# Designing a minibinder for a DUF4920 domain-containing protein

The target is a DUF4920 domain-containing protein from the Bacteroidota/Chlorobiota group.

Target sequence: MKYLLLIATLVFTLNSCDNASQTKNKTEQKQVLNPVEGEVYGNKIANENIIMANTLAQQMANDDEMELKLEGNINAVCQMSGCWMDMNLGDGEIVHVTFKDEAFTLPKDITGKNAVIEGVAIRQEVPVAELKKAAIAEGKSQDEIDAINQPKIEYYFEANGVTLRK

Starting binder: EDLEEIEKLVEKFNGNPEQLEKIKAKMREFLEENGLDEYVDELEEFFEELKEKVEDGSMRSIKRIIYLIHKFLERIYEAIAAR

Here is the predicted structure of the unmutated complex.
Amino acid sequence: MKYLLLIATLVFTLNSCDNASQTKNKTEQKQVLNPVEGEVYGNKIANENIIMANTLAQQMANDDEMELKLEGNINAVCQMSGCWMDMNLGDGEIVHVTFKDEAFTLPKDITGKNAVIEGVAIRQEVPVAELKKAAIAEGKSQDEIDAINQPKIEYYFEANGVTLRK
Amino acid sequence: EDLEEIEKLVEKFNGNPEQLEKIKAKMREFLEENGLDEYVDELEEFFEELKEKVEDGSMRSIKRIIYLIHKFLERIYEAIAAR
């Protein structure tokens, strides 16, 4: 009788572990051969042709819109619902990431983790007047707003998939 | 929650000016209900400027408008968290 109780305990614990991490976003998963390993949100991402985030500016030098896979560190995540994230591009620059069709959200406690995203990157040269509007929205001081005197390149990304690396 | 509802409206923004009016109305209501009335005039001016940009209709303009609204919402969230 001791061995039957031990077997039942092992089966119970194995079953409860396997289902918890796989319940999100299964209904929209595409079949992907050799996917990036990690915690998947939205579409799985093929582990090929992944661009490092700190090279995004070079990759987009001649194109304002590109389909690509981007890897980098998460700078910030929406603390209200996890509906956006910012990824570091280096030198204090970020790409602002939103999710196609609101198909998934991210955990709020993932700042600093490494992630791979797949979707459409968008590059925009932003004039001074518009940069001042962004500074207002970010709550910058009047001195900071008044210091804005040159246009800047900004990056946006619409992701159909995010994988958080281990 | 009310902020999550607002964020869902923002994520669905596709360049329609009526969507901007709805988002502004929800944000204003949230500010007033939560004792953040000092942000209301700034909110009105902010959305007036966004209306000028919505006429462009391009994907880049739409994504930038969404980004700007996300940054305003982040400020509101931080103001509540600081209390």

Every structure and binding effect described here is computed, and none has been measured.

## Along helix 4

Q: Binder Phe72 grazes target Ala137, and Tyr77 rests against target Gln79 and Met80. What does F72D + Y77M do to the starting design, our first parent?

A: Predicted binding is much weaker. Asp72 makes no lasting contact, and Met77 only brushes Met80. Losing the aromatic rings may cost packing both at the interface and within the binder.

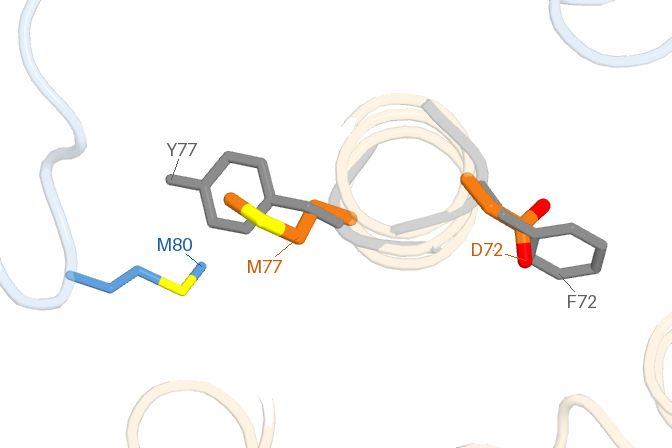
F72D + Y77M near target Met80, with old side chains gray, new ones orange and target residues blue. These views use one predicted model apiece and draw its polar contacts as dashes; the text goes by what most predictions agree on, which may be fewer bonds.

Q: Binder Arg75 hydrogen-bonds to the backbone of target Ile136 and lies against Glu138 and Gly139. How does F72I + R75E fare?

A: It is predicted to be severely damaging, and the binder cannot be placed reliably. Glutamate cannot donate that hydrogen bond and may repel Glu138, though Ile72 could share the blame.

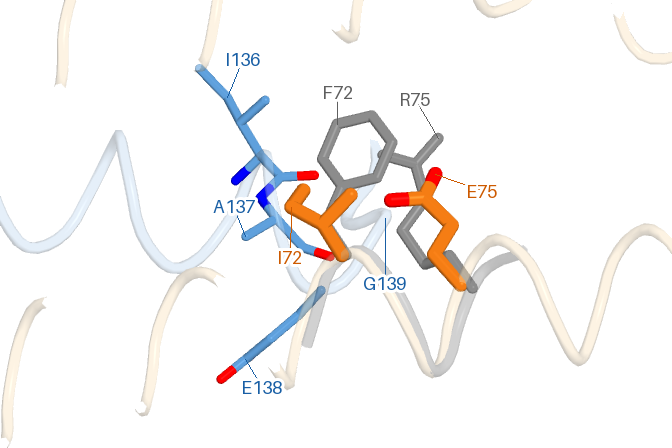
F72I + R75E beside target Ile136, Ala137, Glu138 and Gly139.

Q: Binder Tyr67 contacts target His96 and Tyr156, while His70 meets Trp84 and hydrogen-bonds to His96. What about Y67H + H70Y + F72L?

A: The mutant is predicted to bind far more weakly, with no dependable pose. Ring size and hydrogen-bond geometry may matter in this aromatic cluster, but Phe72 changes too.

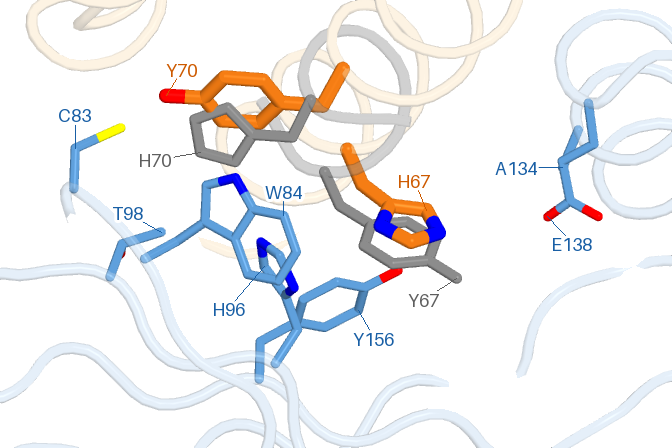
Y67H and H70Y near target Trp84, His96 and Tyr156.

Q: Binder Lys53 forms a salt bridge with target Glu130. Lys63 forms one with Glu158 and touches Tyr156. What follows from K53E + K63L + F72A?

A: Predicted binding is weaker. Glu53 puts negative charge beside Glu130, and Leu63 keeps the packing but cannot pair with Glu158. Ala72 still grazes Ala137. Binder Met59 gains contacts, but the His70–His96 and Lys71–Asp86 links to the target disappear. Poorer charge matching is a likely contributor.

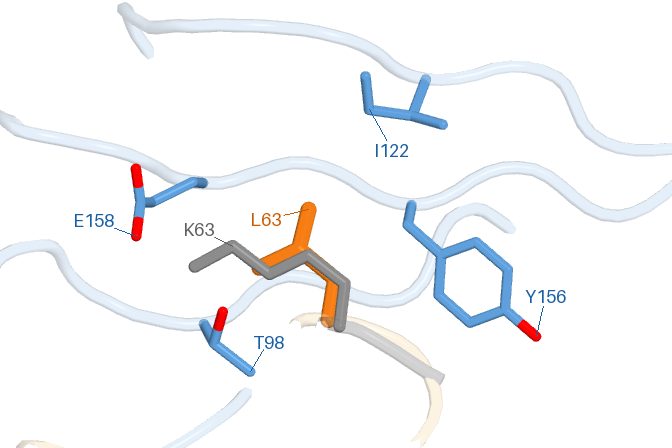
K63L beside target Ile122, Tyr156 and Glu158.

Q: Next to Lys63, binder Arg64 lies against target Val126 and Tyr156, pairs with Glu154 and hydrogen-bonds to the Glu130 backbone. What does K63R + R64Y + F72L give?

A: A large drop in predicted binding, and an uncertain placement. Tyrosine cannot replace the salt bridge, which may explain part of the loss.

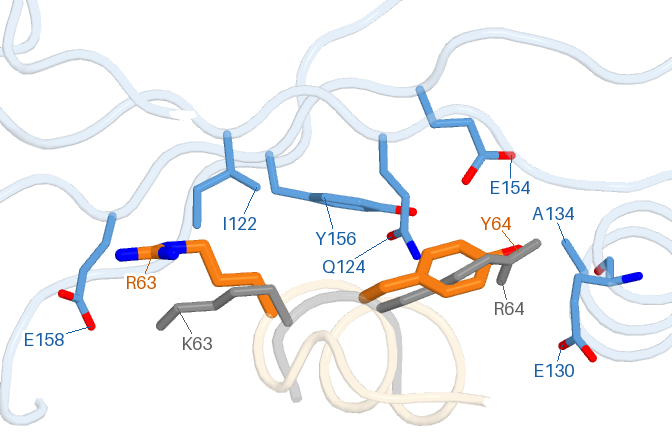
K63R and R64Y near target Glu130, Glu154, Tyr156 and Glu158.

Q: Binder Lys53 pairs with target Glu130, and Glu74 leans on target Trp84. What happens with K53R + E74R?

A: The pair is predicted to be advantageous, and this mutant becomes the parent. Arg53 keeps the salt bridge and Arg74 stays against Trp84, although binder Lys71 loses its bridge to target Asp86. Arginine may suit an aromatic face in acidic surroundings better than glutamate, but the contacts do not settle which mutation helps.

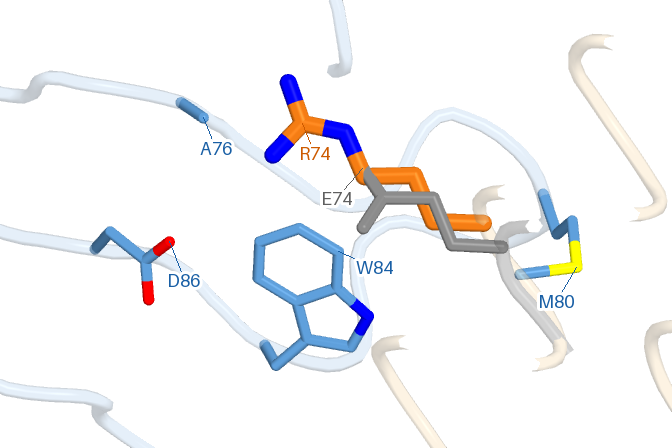
E74R near target Met80, Trp84 and Asp86.

## Helix 1 and the acidic patches

Q: Binder Glu7 sits against target Met80 and Cys83, Arg53 pairs with Glu130, and Arg75 now only skims Glu138. How does E7A + R53F + R75K compare?

A: It is predicted to bind more weakly. Ala7 hardly reaches Ser81 and Cys83, Phe53 touches Glu130 without a salt bridge, and binder Glu49 leaves target Lys133. Lys75 gains a hydrogen bond to the Glu138 backbone, apparently too little to compensate.

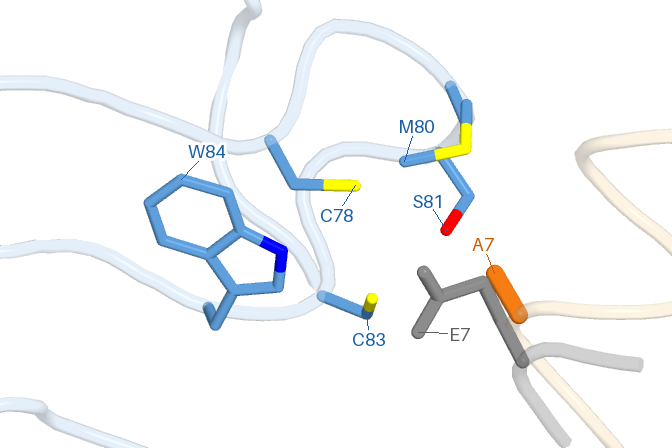
E7A beside target Met80, Ser81 and Cys83.

Q: Given that binder Arg53 pairs with target Glu130 and His70 meets Trp84 and His96, what would R53Y + H70D do?

A: Predicted binding is far weaker, and no reliable complex emerges. The mutant gives up both a charge pair and a ring in the aromatic cluster, and either could matter.

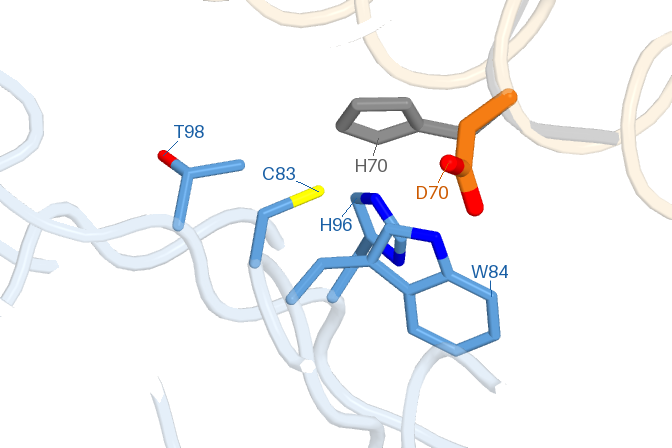
H70D near target Trp84, His96 and Thr98.

Q: Binder Leu3 contacts target Met80, and Lys12 just reaches Glu102. What about L3M + K12R?

A: Both together are predicted to be tolerated, with no clear gain, so the parent stays. Met3 keeps the Met80 contact, Arg12 forms a salt bridge with Glu102, and binder Glu7 hydrogen-bonds to target Ser81. An exposed salt bridge may add little because water competes for both charges.

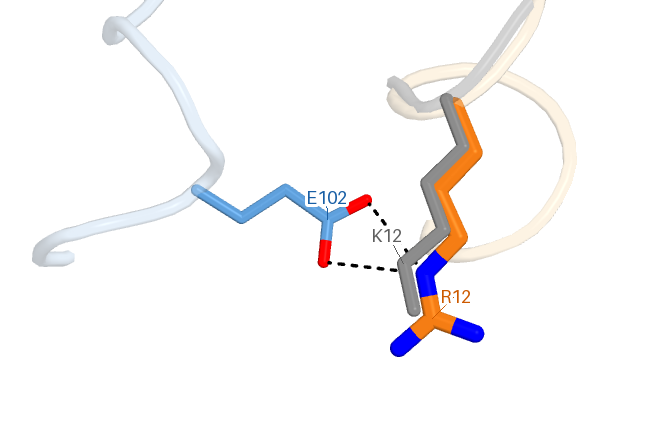
K12R beside target Glu102.

Q: Binder Lys63 lies along target Ile122 and Tyr156 and pairs with Glu158, while Tyr77 touches Gln79. How does K63R + Y77L fare?

A: The combination is predicted to be damaging. Arg63 keeps the Ile122 and Tyr156 contacts but loses the salt bridge, and Leu77 shifts to Met80. Binder Arg60 also lets go of target Asp64, Ile122 and Gln124, and Arg53 approaches the like-charged Lys133. Keeping a charge does not guarantee keeping its geometry.

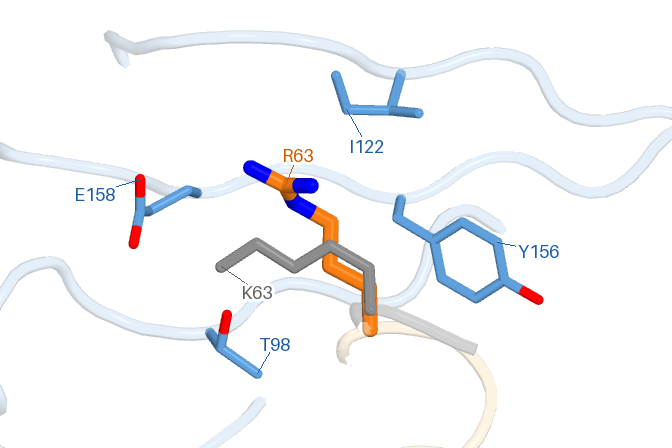
K63R near target Ile122, Tyr156 and Glu158.

Q: Binder Glu49 touches target Lys133 but sits near the like-charged Glu130, Arg53's partner. Leu73 contacts target Met80. What does E49I + R53H + L73W do?

A: Predicted binding is about the same, and the parent is kept. Ile49 spreads over Lys133, Ile136 and Ala137, His53 hydrogen-bonds to Glu130 and touches Lys133, and Trp73 stays on Met80. Added packing and less repulsion may offset the lost salt bridge.

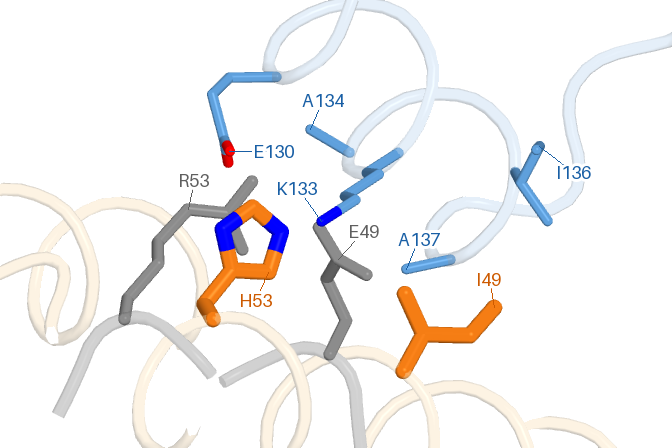
E49I and R53H beside target Glu130, Lys133, Ile136 and Ala137.

Q: Binder Leu3 and Glu7 both meet target Met80, Glu7 also meets Cys83, and Arg53 pairs with Glu130. What follows from L3V + E7R + R53G?

A: The mutant is predicted to bind much more weakly, and its position is unresolved. Glycine removes the salt bridge and may loosen helix 3, while the other mutations could disturb the fit around Met80.

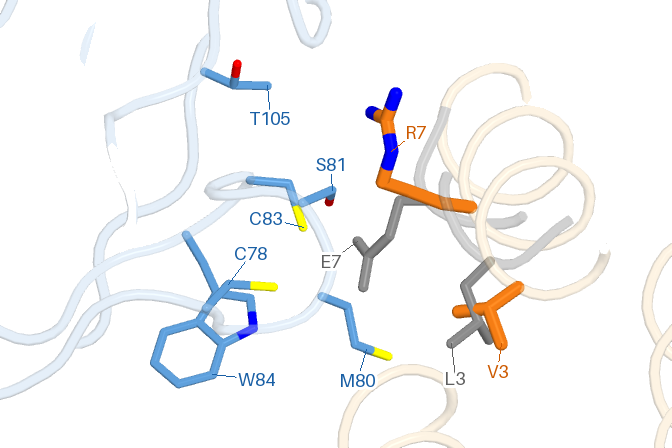
L3V and E7R near target Met80, Ser81 and Cys83.

## Helices 3 and 4 and their surroundings

Q: Binder Glu4 touches target Met80. Arg64 contacts Gln124, Val126 and Tyr156 and pairs with Glu154. What about E4R + R64Y?

A: Predicted binding falls sharply, leaving no trustworthy pose. This again points toward Arg64's charge, although its effect is not separated from that of E4R.

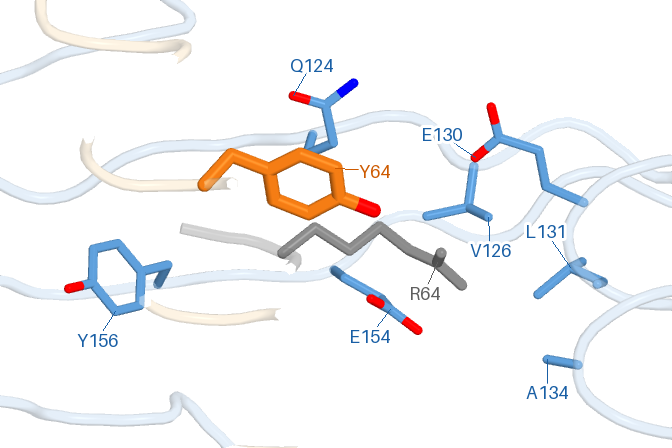
R64Y among target Gln124, Val126, Glu154 and Tyr156.

Q: With binder Arg53 paired to target Glu130 and Tyr67 against His96 and Tyr156, how does R53K + Y67Q do?

A: It is predicted to be very damaging, and the binder finds no settled position. Lysine served at 53 in the starting design, so the loss of Tyr67's ring is the likelier cause.

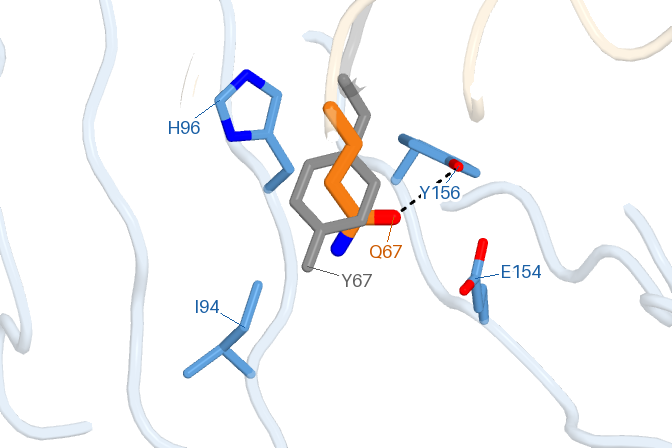
Y67Q near target Ile94, His96 and Tyr156.

Q: Binder Glu42 skims target Ala137, Glu138 and Gly139, and Tyr77 rests on Gln79. What does E42S + Y77R give?

A: Much weaker predicted binding, without a convincing pose. Arginine may replace Tyr77's flat ring poorly, and serine favors helices less than glutamate does.

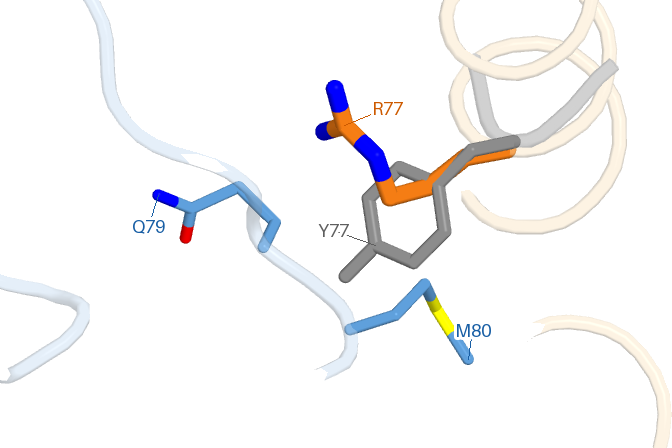
Y77R beside target Gln79 and Met80.

Q: Binder Arg28 makes no lasting target contact, Phe46 grazes target Ala137, and Met59 grazes Ile122. What happens with R28L + F46L + M59L?

A: This mutant is predicted to bind more tightly and becomes the parent. Leu46 settles against Ala137 and Leu59 against Ile122, while Leu28 stays clear of the target. Binder Glu42 also meets Ala137, Glu49 pairs with Lys133, and Arg53 adds packing against Glu130. The leucines may seat the helices more snugly, though none is tested alone.

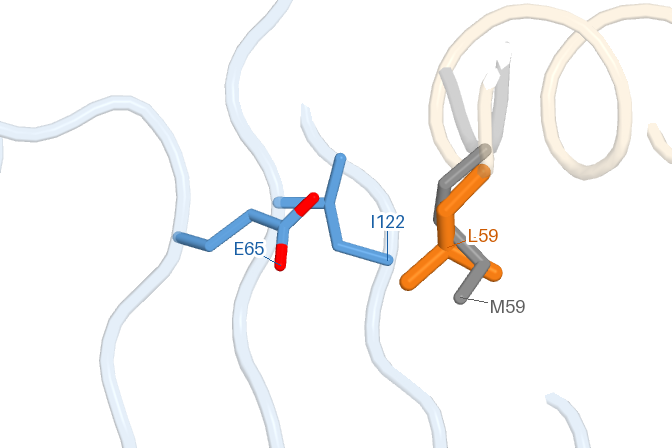
M59L near target Glu65 and Ile122.

Q: Binder Asp2 has no steady partner on the target, and Glu42 now touches target Ala137. How does D2T + E42L compare?

A: Predicted binding is stronger, and both mutations carry forward. Leu42 covers Ala137 and Gly139, and binder Glu45 joins in at Ala137. Leucine plausibly suits this small nonpolar patch better than a carboxylate. Thr2 makes no lasting contact but could help indirectly.

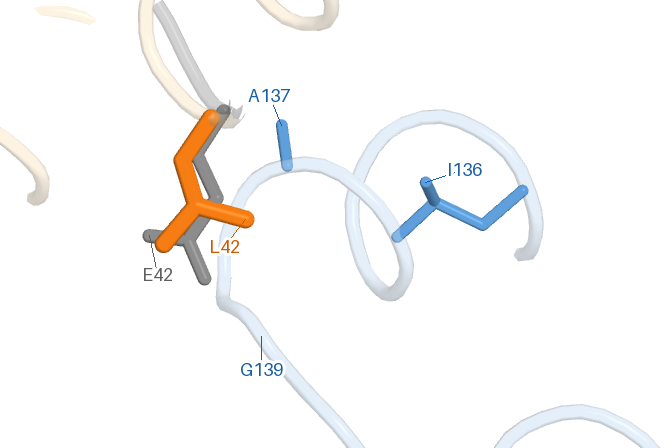
E42L beside target Ile136, Ala137 and Gly139.

Q: Binder Arg64 now pairs with target Glu130 and Glu154 and touches Val126 and Tyr156. Tyr77 meets Gln79 and Met80. What does R64Y + Y77D do?

A: It is predicted to bind more weakly. Tyr64 fits against Gln124, Val126 and Tyr156 but forms no salt bridges, and Asp77 scarcely reaches Gln79. Binder Lys63 and Tyr67 gain contacts, while Glu7 loses its hydrogen bond to target Ser81. Lost charge pairing and lost ring packing probably both contribute.

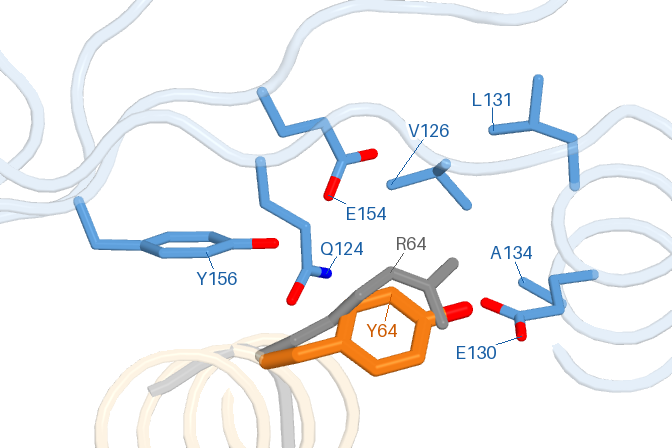
R64Y among target Val126, Glu130, Glu154 and Tyr156.

## What the target wants

The best design carries D2T + R28L + E42L + F46L + K53R + M59L + E74R. It is predicted to bind far more tightly than the start, with a confidently modelled interface.

Final binder: ETLEEIEKLVEKFNGNPEQLEKIKAKMLEFLEENGLDEYVDLLEELFEELKERVEDGSLRSIKRIIYLIHKFLRRIYEAIAAR

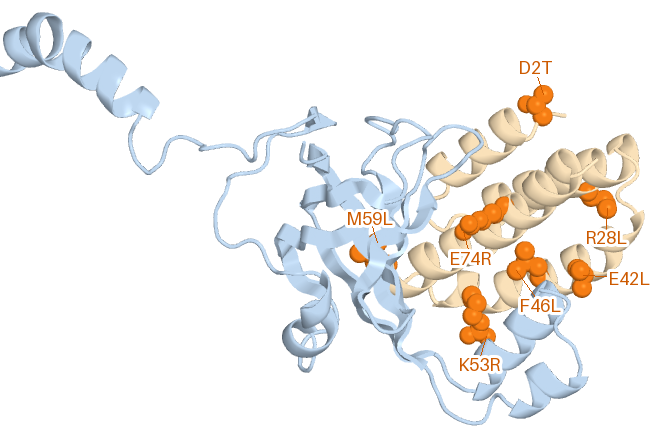
The final complex, with the target pale blue, the binder pale orange and side chains that differ from the start as orange spheres.

Mutations always came in combinations, so preferences at single positions are inferences. The predictions favor positive binder side chains facing the target's acids: Arg53 at Glu130, Arg60 at Asp64, Lys63 at Glu158, Arg64 at Glu130 and Glu154, and Lys71 and Arg75 at Glu138. Histidine at 53 is tolerated alongside Ile49 and Trp73.

They also favor binder Tyr67, His70 and Arg74 against the aromatic cluster of target Trp84, His96 and Tyr156, with leucines at 42 and 46 over Ala137 and at 59 against Ile122. Binder Leu3, Glu7, Leu73 and Tyr77 surround target Met80, with some apparent latitude for other hydrophobic residues at 3 and 73.

The predictions argue against acids at binder positions 53, 70 and 75, and against replacing Glu7, Lys63, Arg64, Tyr67 or Tyr77. Phe72 also seems worth keeping despite its slight target contact, since every mutant that replaces it has weaker predicted binding.